# Replacing side chains in a minibinder for an SMI1/KNR4 family protein

A phenylalanine in a loop, just after a glutamate and a valine, marks this site on an SMI1/KNR4 family protein from Hymenobacter. The binder is a helical protein of 86 residues. All structures and binding effects here are computed, not measured.

Target: MKPEIRQQILRLGGRVTAPPVATLPEFLQATTFAHPLYPRRYAEEVLGLDVFYDQNRDLYAANPAAFDEALLLHFFADHELPYGQDFFRNFRFTPFTPDTPDYGELEDLVSPADLHSVVAGTDPLEFICICYSYGFPDHYFVCLSDPAPDNPTVYGTDHEVFFQEITAVGTLENFFSRYLSKEEFLAIAQQHFAARNAAE

Starting binder: GLEEEVKEELRELFKDNPSITEEDIEKIAEKVKEGIEKGLSADSVISRVQAQFVILKKRNKLLKRLSRPKLRLFFIKLPEIFNKFR

Folding the sequences together gives this model.
Amino acid sequence: MKPEIRQQILRLGGRVTAPPVATLPEFLQATTFAHPLYPRRYAEEVLGLDVFYDQNRDLYAANPAAFDEALLLHFFADHELPYGQDFFRNFRFTPFTPDTPDYGELEDLVSPADLHSVVAGTDPLEFICICYSYGFPDHYFVCLSDPAPDNPTVYGTDHEVFFQEITAVGTLENFFSRYLSKEEFLAIAQQHFAARNAAE
Amino acid sequence: GLEEEVKEELRELFKDNPSITEEDIEKIAEKVKEGIEKGLSADSVISRVQAQFVILKKRNKLLKRLSRPKLRLFFIKLPEIFNKFR
């Protein structure tokens, strides 16, 4: 695996227990996160910061350090909140491999031939789901037979069309680079709350 | 059981879509039950349910857009139901 991918996972608070010579599926299946991921591009609009601030105004005034700690515990907990969280996953999806539980799941949606217009891989196409978005399972996949296994292409789906309109959304390194670290999240939140407090 | 609890959540999800039949609901619930019996993870079963929703939408031009809060509630509850019957 390209070293920058492990660096991105560690920056995001994830853990990788794979040995140095791990294959693509071994690396992904040895990766874990104990909390959600927050996309950079929606940080200002989707984080639910105002609700948290309104519920914790007394703490903000009395002890800003404790407020910041409570903020991080709230947003980086293992639960869904009503805004743009993504969740790391690492389950296999084998819709075209006989004698697997997934075989036939795409039968009425898309053929392997249709997928080869987008997905660079060899038949039977097999995937690992690496992420889904909150509340609506827009899933993101890596093809296990990707021609660049050290930094594979990530494919995105939409919960309304799934694999019918699967798209390449970047490399694995680029995909993880699109999320906020805890430090970046806190900095955005602090700027937002300072502006809120000044306007009161 | 498992199948009946899944059907109840599906009925709630589709309550404003009279074009969705009890047969459609039963088909999805059977897919959930089969997935669990075959040892699929909750996340794999969720992907299978998503595929069934796309199939329903493709077949059923009268299917109204599902509300985002109801979809979220359904996909949050599904793993909880699975754990209840493990």
């Amino acid at each position: 695996m390209k070293p920058e991918i492990r660096q991105q996972i560690l920056r995001l608070g994830g853990r990788v227990t794979a040995p140095p010579v791990a294959t693509l599926p071994e690396f992904l299946q040895a990766t874990t996160f104990a909390h959600p991921l927050y996309p950079r591009r929606y940080a200002e609009e989707v984080l639910g910061l105002d609700v948290f601030y309104d519920q914790n105004r007394d703490l903000y005034a009395a002890n800003p350090a404790a407020f910041d700690e409570a903020l991080l515990l709230h947003f980086f907990a293992d639960h869904e909140l009503p805004y743009g969280q993504d969740f790391f996953r690492n389950f296999r999806f084998t819709p075209f491999t006989p004698d697997t539980p997934d075989y036939g799941e795409l039968e009425d949606l898309v053929s392997p031939a249709d997928l080869h217009s987008v997905v660079a891989g060899t038949d039977p196409l097999e995937f690992i789901c690496i992420c889904y978005s909150y509340g609506f399972p827009d899933h993101y996949f890596v093809c296990l037979s990707d021609p660049a296994p050290d930094n594979p292409t990530v494919y995105g789906t939409d919960h309304e069309v799934f694999f019918q309109e699967i798209t390449a959304v970047g490399t694995l390194e680029n995909f993880f680079s699109r999320y906020l670290s805890k430090e970046e999240f806190l900095a955005i939140a602090q700027q937002h709350f300072a502006a809120r407090n000044a306007a009161e | 059981g498992l199948e009946e609890e899944v059907k109840e959540e599906l009925r709630e999800l589709f309550k404003d879509n009279p074009s969705i039949t009890e047969e459609d609901i039963e088909k999805i619930a059977e897919k959930v039950k089969e997935g669990i019996e075959k040892g699929l993870s909750a996340d794999s079963v969720i992907s299978r349910v998503q595929a069934q929703f796309v199939i329903l939408k493709k077949r059923n031009k009268l299917l109204k857009r599902l509300s985002r809060p109801k979809l979220r509630l359904f996909f949050i509850k599904l793993p909880e139901i699975f754990n209840k019957f493990r």

Each variant is compared with the parent sequence, the best design so far. Residues belong to the binder unless marked as the target's.

## Glutamine in place of Ser41

Ser41, in a loop, grazes target Phe91. Is the glutamine variant predicted to bind more strongly?

Prediction: No, it appears to bind more weakly. No reliable pose emerges, and the original faint contact does not explain why.

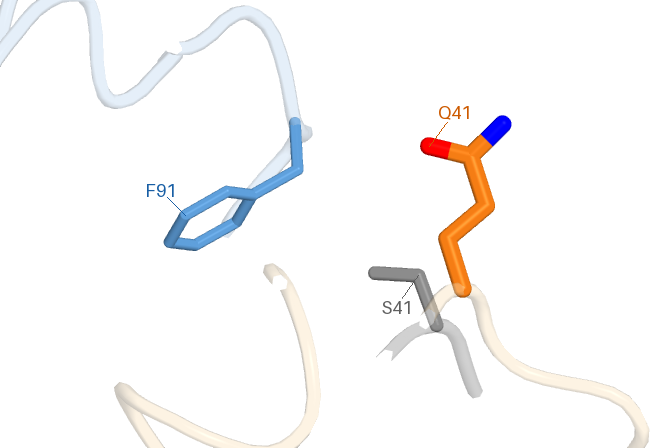
Glutamine in place of Ser41 near target Phe91, with the old side chain gray, the new orange and the target blue. In every panel, a dashed line is a polar contact in that particular model; the description keeps to bonds found in a majority of the models.

## Alanine in place of Val54

Val54, in helix 3, rests on target Leu109 and Val161. Does alanine compromise recognition?

Prediction: No, modelled recognition improves, and this becomes the parent sequence. Alanine keeps both contacts. Lys57 gains target Val161 and Lys58 hydrogen-bonds to the backbone of target Leu109, though Ile46 loses target Pro137. A smaller side chain may let the helix settle closer.

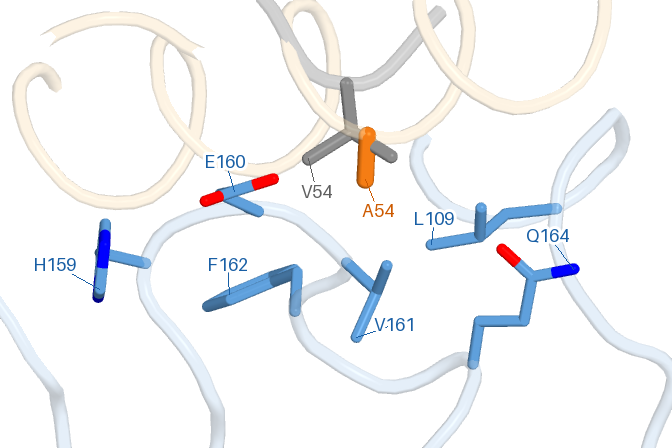
Alanine in place of Val54, with target Leu109, Val161 and Phe162.

## Phenylalanine in place of Lys38

Lys38, in helix 2, brushes target Pro101. Is phenylalanine likely to make the binder stickier?

Prediction: No, likely far less sticky. The model finds no dependable pose. A rigid ring may fit poorly where a flexible, charged chain sat.

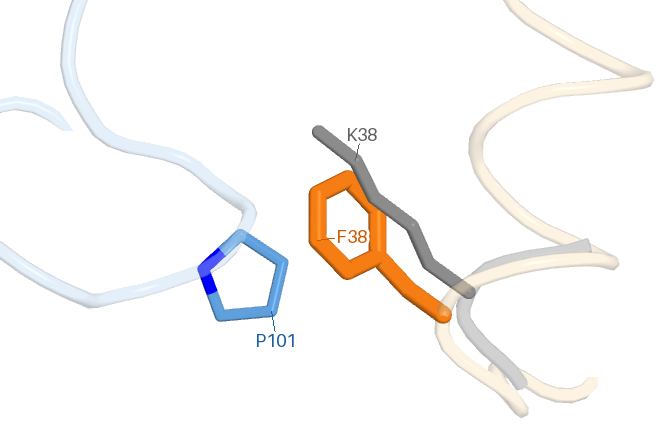
Phenylalanine in place of Lys38, with target Pro101.

## Glutamate in place of Asp43

Asp43, in helix 3, lies against target Arg89 and Phe91, forming a salt bridge with the arginine. Should I prioritize glutamate?

Prediction: No particular reason; computed binding is about the same, so Asp43 stays. Glutamate keeps these contacts and reaches target Tyr132. Either acid seems to serve.

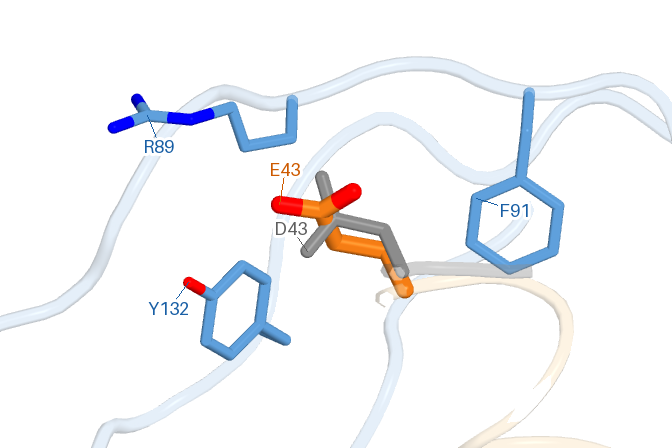
Glutamate in place of Asp43, with target Arg89, Phe91 and Tyr132.

## Tyrosine in place of Phe53

Phe53, in helix 3, just reaches target Glu160. Does tyrosine tighten or loosen the modelled complex?

Prediction: It loosens the complex. Tyrosine presses on target Glu160, but the pose shifts and Lys57 loses target Val161. Accommodating the hydroxyl may disturb neighboring contacts.

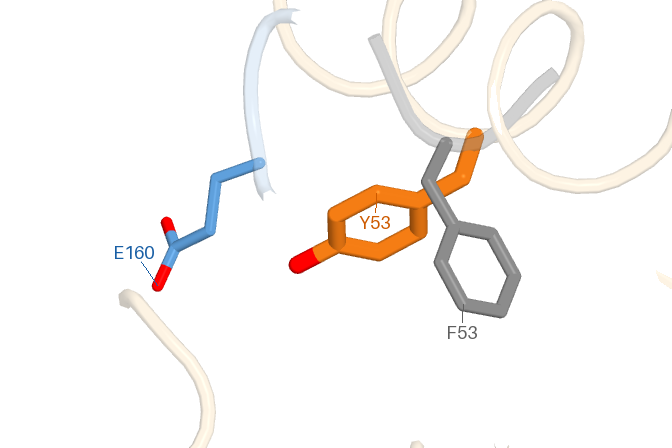
Tyrosine in place of Phe53, with target Glu160.

## Phenylalanine in place of Arg68

Arg68, in helix 4, leans on target Phe136. Can I order the phenylalanine variant without worrying about losing binding?

Prediction: Yes, binding is expected to hold steady, though without a gain Arg68 stays. The ring also meets target Phe136, suggesting that packing matters more here than charge.

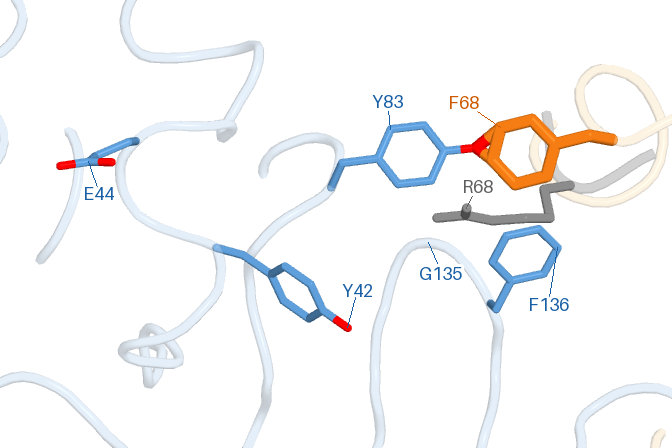
Phenylalanine in place of Arg68, with target Gly135 and Phe136.

## Glutamate in place of Lys57

Lys57, in helix 3, touches target Val161 and forms a salt bridge with target Glu160. Is the glutamate variant predicted to bind more strongly?

Prediction: No, it appears to bind far more weakly, with no convincing pose. Reversing the charge probably turns attraction into repulsion.

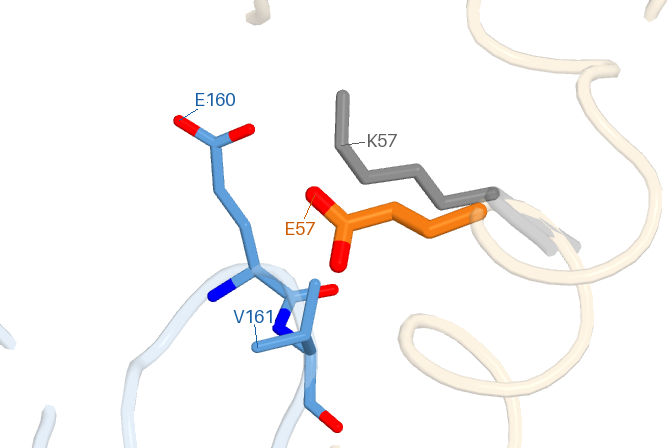
Glutamate in place of Lys57, overlaid on the parent's pose, with target Glu160 and Val161.

## Valine in place of Leu40

Leu40, in a loop, sits against target Pro101. Does valine compromise recognition?

Prediction: Yes, modelled recognition is severely compromised, and the pose becomes uncertain. Shorter and branched nearer the backbone, valine may miss the proline or distort the loop.

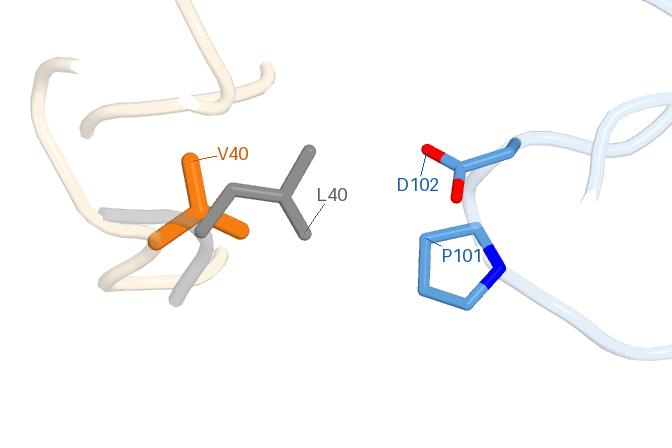
Valine in place of Leu40, overlaid on the parent's pose, with target Pro101 and Asp102.

## Leucine in place of Ala51

Ala51, in helix 3, contacts target Phe162. Is leucine likely to make the binder stickier?

Prediction: No, likely much less sticky. The binder cannot be placed reliably. Alanine already reaches the ring, so leucine probably crowds it.

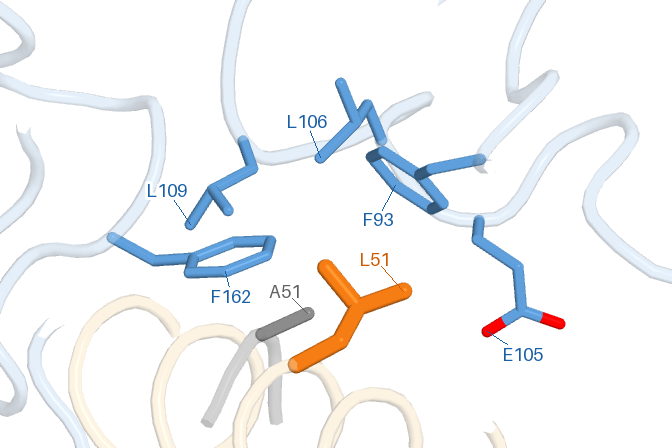
Leucine in place of Ala51, with target Phe93, Leu106, Leu109 and Phe162.

## Leucine in place of Ile36

Ile36, in helix 2, makes no consistent contact with the target. Should I prioritize leucine?

Prediction: Yes, computed binding rises, and leucine enters the parent sequence. It makes no consistent contact either, but Lys38 now rests on target Pro101. The benefit is presumably indirect.

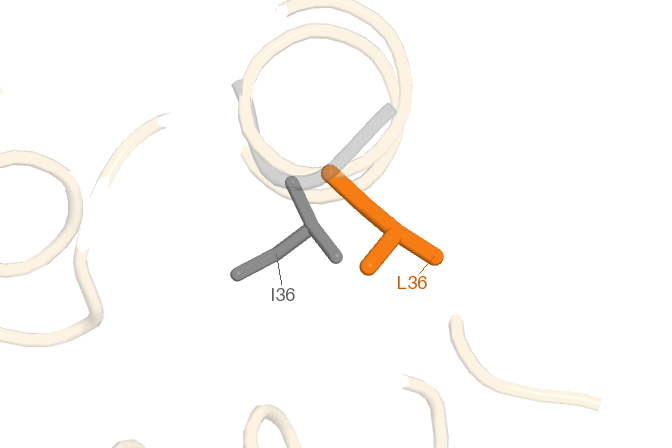
Leucine in place of Ile36, with no target residue near enough to draw.

## Tyrosine in place of Asp43 and leucine in place of Ile76

Asp43 pairs with target Arg89 and touches target Phe91, while Ile76, in helix 4, has no regular partner. Do these replacements tighten or loosen the modelled complex?

Prediction: They loosen it. Tyrosine contacts target Arg89, Phe91 and Tyr132 but forms no salt bridge, and leucine skims target Glu80. The lost charge is a plausible cause, though neither replacement is tested alone.

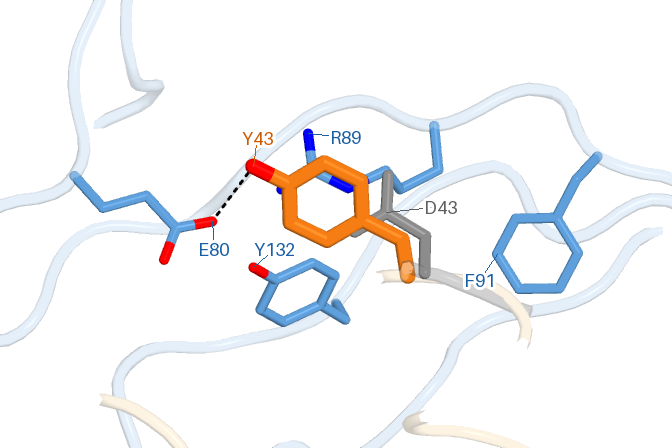
Tyrosine in place of Asp43, with target Arg89, Phe91 and Tyr132.

## Glutamine in place of Arg68 and leucine in place of Ile76

Arg68 leans on target Phe136, and Ile76 lacks a steady partner. Can I order this variant without worrying about losing binding?

Prediction: No, binding is expected to drop. Glutamine leaves target Phe136, only grazing target Tyr134 and His159, while leucine meets target Glu80 and Tyr134. Gln50 loses its hydrogen bond to the backbone of target Pro137. Lost packing may matter, but Leu76 appears in both weakened pairs and could also be responsible.

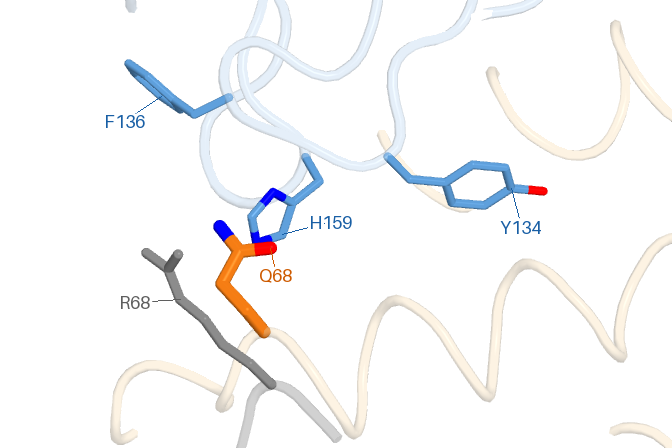
Glutamine in place of Arg68, with target Tyr134, Phe136 and His159.

## Methionine in place of Ser47

Ser47, in helix 3, touches target Phe91 and His139. Is the methionine variant predicted to bind more strongly?

Prediction: Yes, it appears to bind more strongly and becomes the parent sequence. Methionine keeps both partners and adds target Phe93, Phe141 and Phe162. Its flexible, nonpolar chain probably fills an aromatic pocket that serine leaves largely empty.

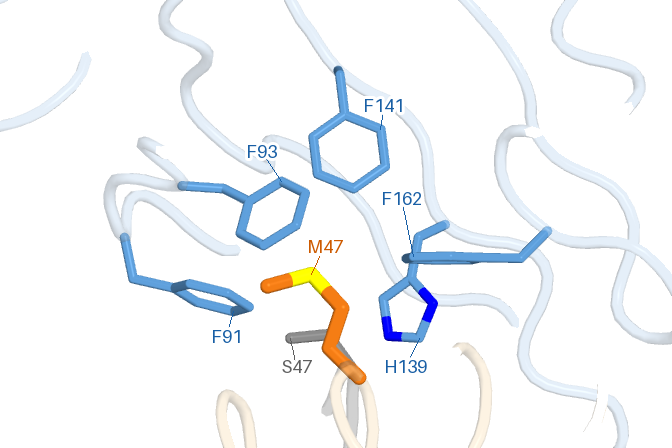
Methionine in place of Ser47, with target Phe91, Phe93, His139, Phe141 and Phe162.

## Leucine in place of Phe75

Phe75, in helix 4, covers target Pro137. Does leucine compromise recognition?

Prediction: Yes, modelled recognition suffers greatly. Leucine leaves the proline and only brushes target Tyr132, while Lys57 loses its salt bridge with target Glu160. Proline often packs well against aromatic faces, which leucine cannot supply.

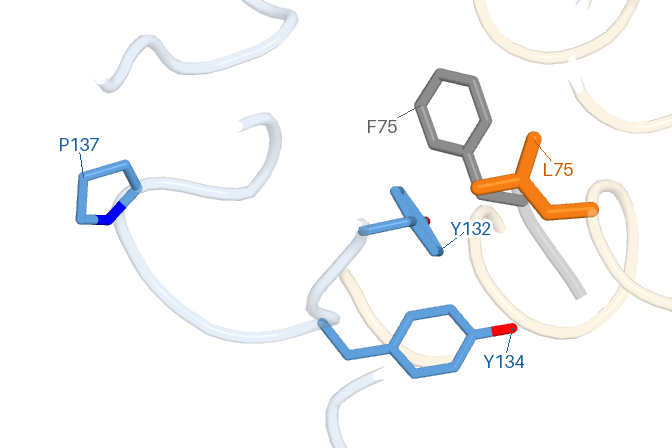
Leucine in place of Phe75, with target Tyr132, Tyr134 and Pro137.

## Asparagine in place of Arg48 and tryptophan in place of Phe75

Arg48, in helix 3, forms a salt bridge with target Glu105 and a hydrogen bond to the backbone of target Pro101. Phe75 covers target Pro137. Are these replacements likely to make the binder stickier?

Prediction: Yes, likely stickier, and both join the parent sequence. Asparagine still touches target Glu105 but gives up both polar bonds. Tryptophan stays on the proline, Leu71 gains target Phe136, and Arg65 loses its salt bridge with target Glu160. The broader ring may help, but neither replacement can be credited separately.

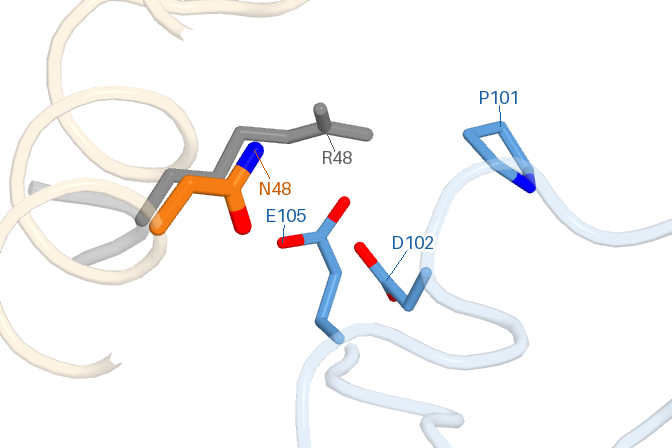
Asparagine in place of Arg48, with target Pro101, Asp102 and Glu105.

## Histidine in place of Ile55

Ile55, in helix 3, lies against target Asp108 and Leu109. Should I prioritize histidine?

Prediction: No, computed binding falls. Histidine keeps both contacts and hydrogen-bonds to the backbone of target Glu107, but Arg59 loses its salt bridge with target Asp108. A polar ring may also suit the target's leucine less well.

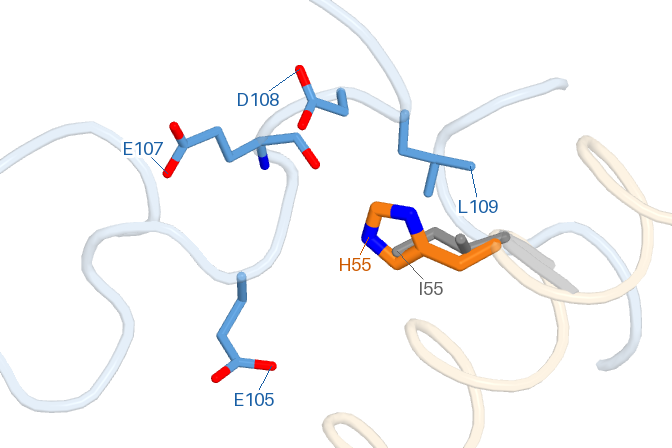
Histidine in place of Ile55, with target Glu107, Asp108 and Leu109.

## What this target wants from a binder

The best design carries Leu36, Met47, Asn48, Ala54 and Trp75. It is predicted to bind far better than the starting binder, with a confidently modelled interface.

Final binder: GLEEEVKEELRELFKDNPSITEEDIEKIAEKVKEGLEKGLSADSVIMNVQAQFAILKKRNKLLKRLSRPKLRLFWIKLPEIFNKFR

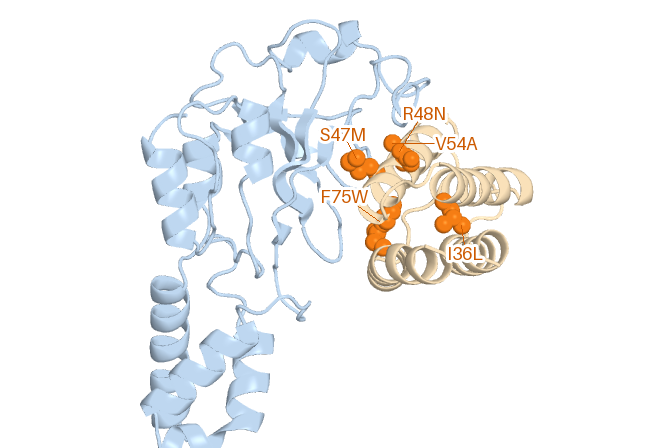
The final complex, with the target pale blue, the binder pale orange and the replaced side chains as orange spheres.

Helix 3 carries most of the interface. The predictions favor methionine at 47 in the target's aromatic pocket, small alanines at 51 and 54, and nonpolar isoleucine at 55. They also favor an acid at 43 facing target Arg89 and lysine at 57 facing target Glu160. Gln50, never replaced, hydrogen-bonds to target His139 and the backbone of target Pro137.

Elsewhere, they favor an aromatic ring at 75 on target Pro137, arginine or phenylalanine at 68 on target Phe136, leucine at 40 on target Pro101, and leucine at 36 away from the interface.

The predictions argue most strongly against bulk at 51, a negative charge at 57, phenylalanine at 38, valine at 40 and leucine at 75. Glutamine at 41, tyrosine at 53 and histidine at 55 are also disfavored.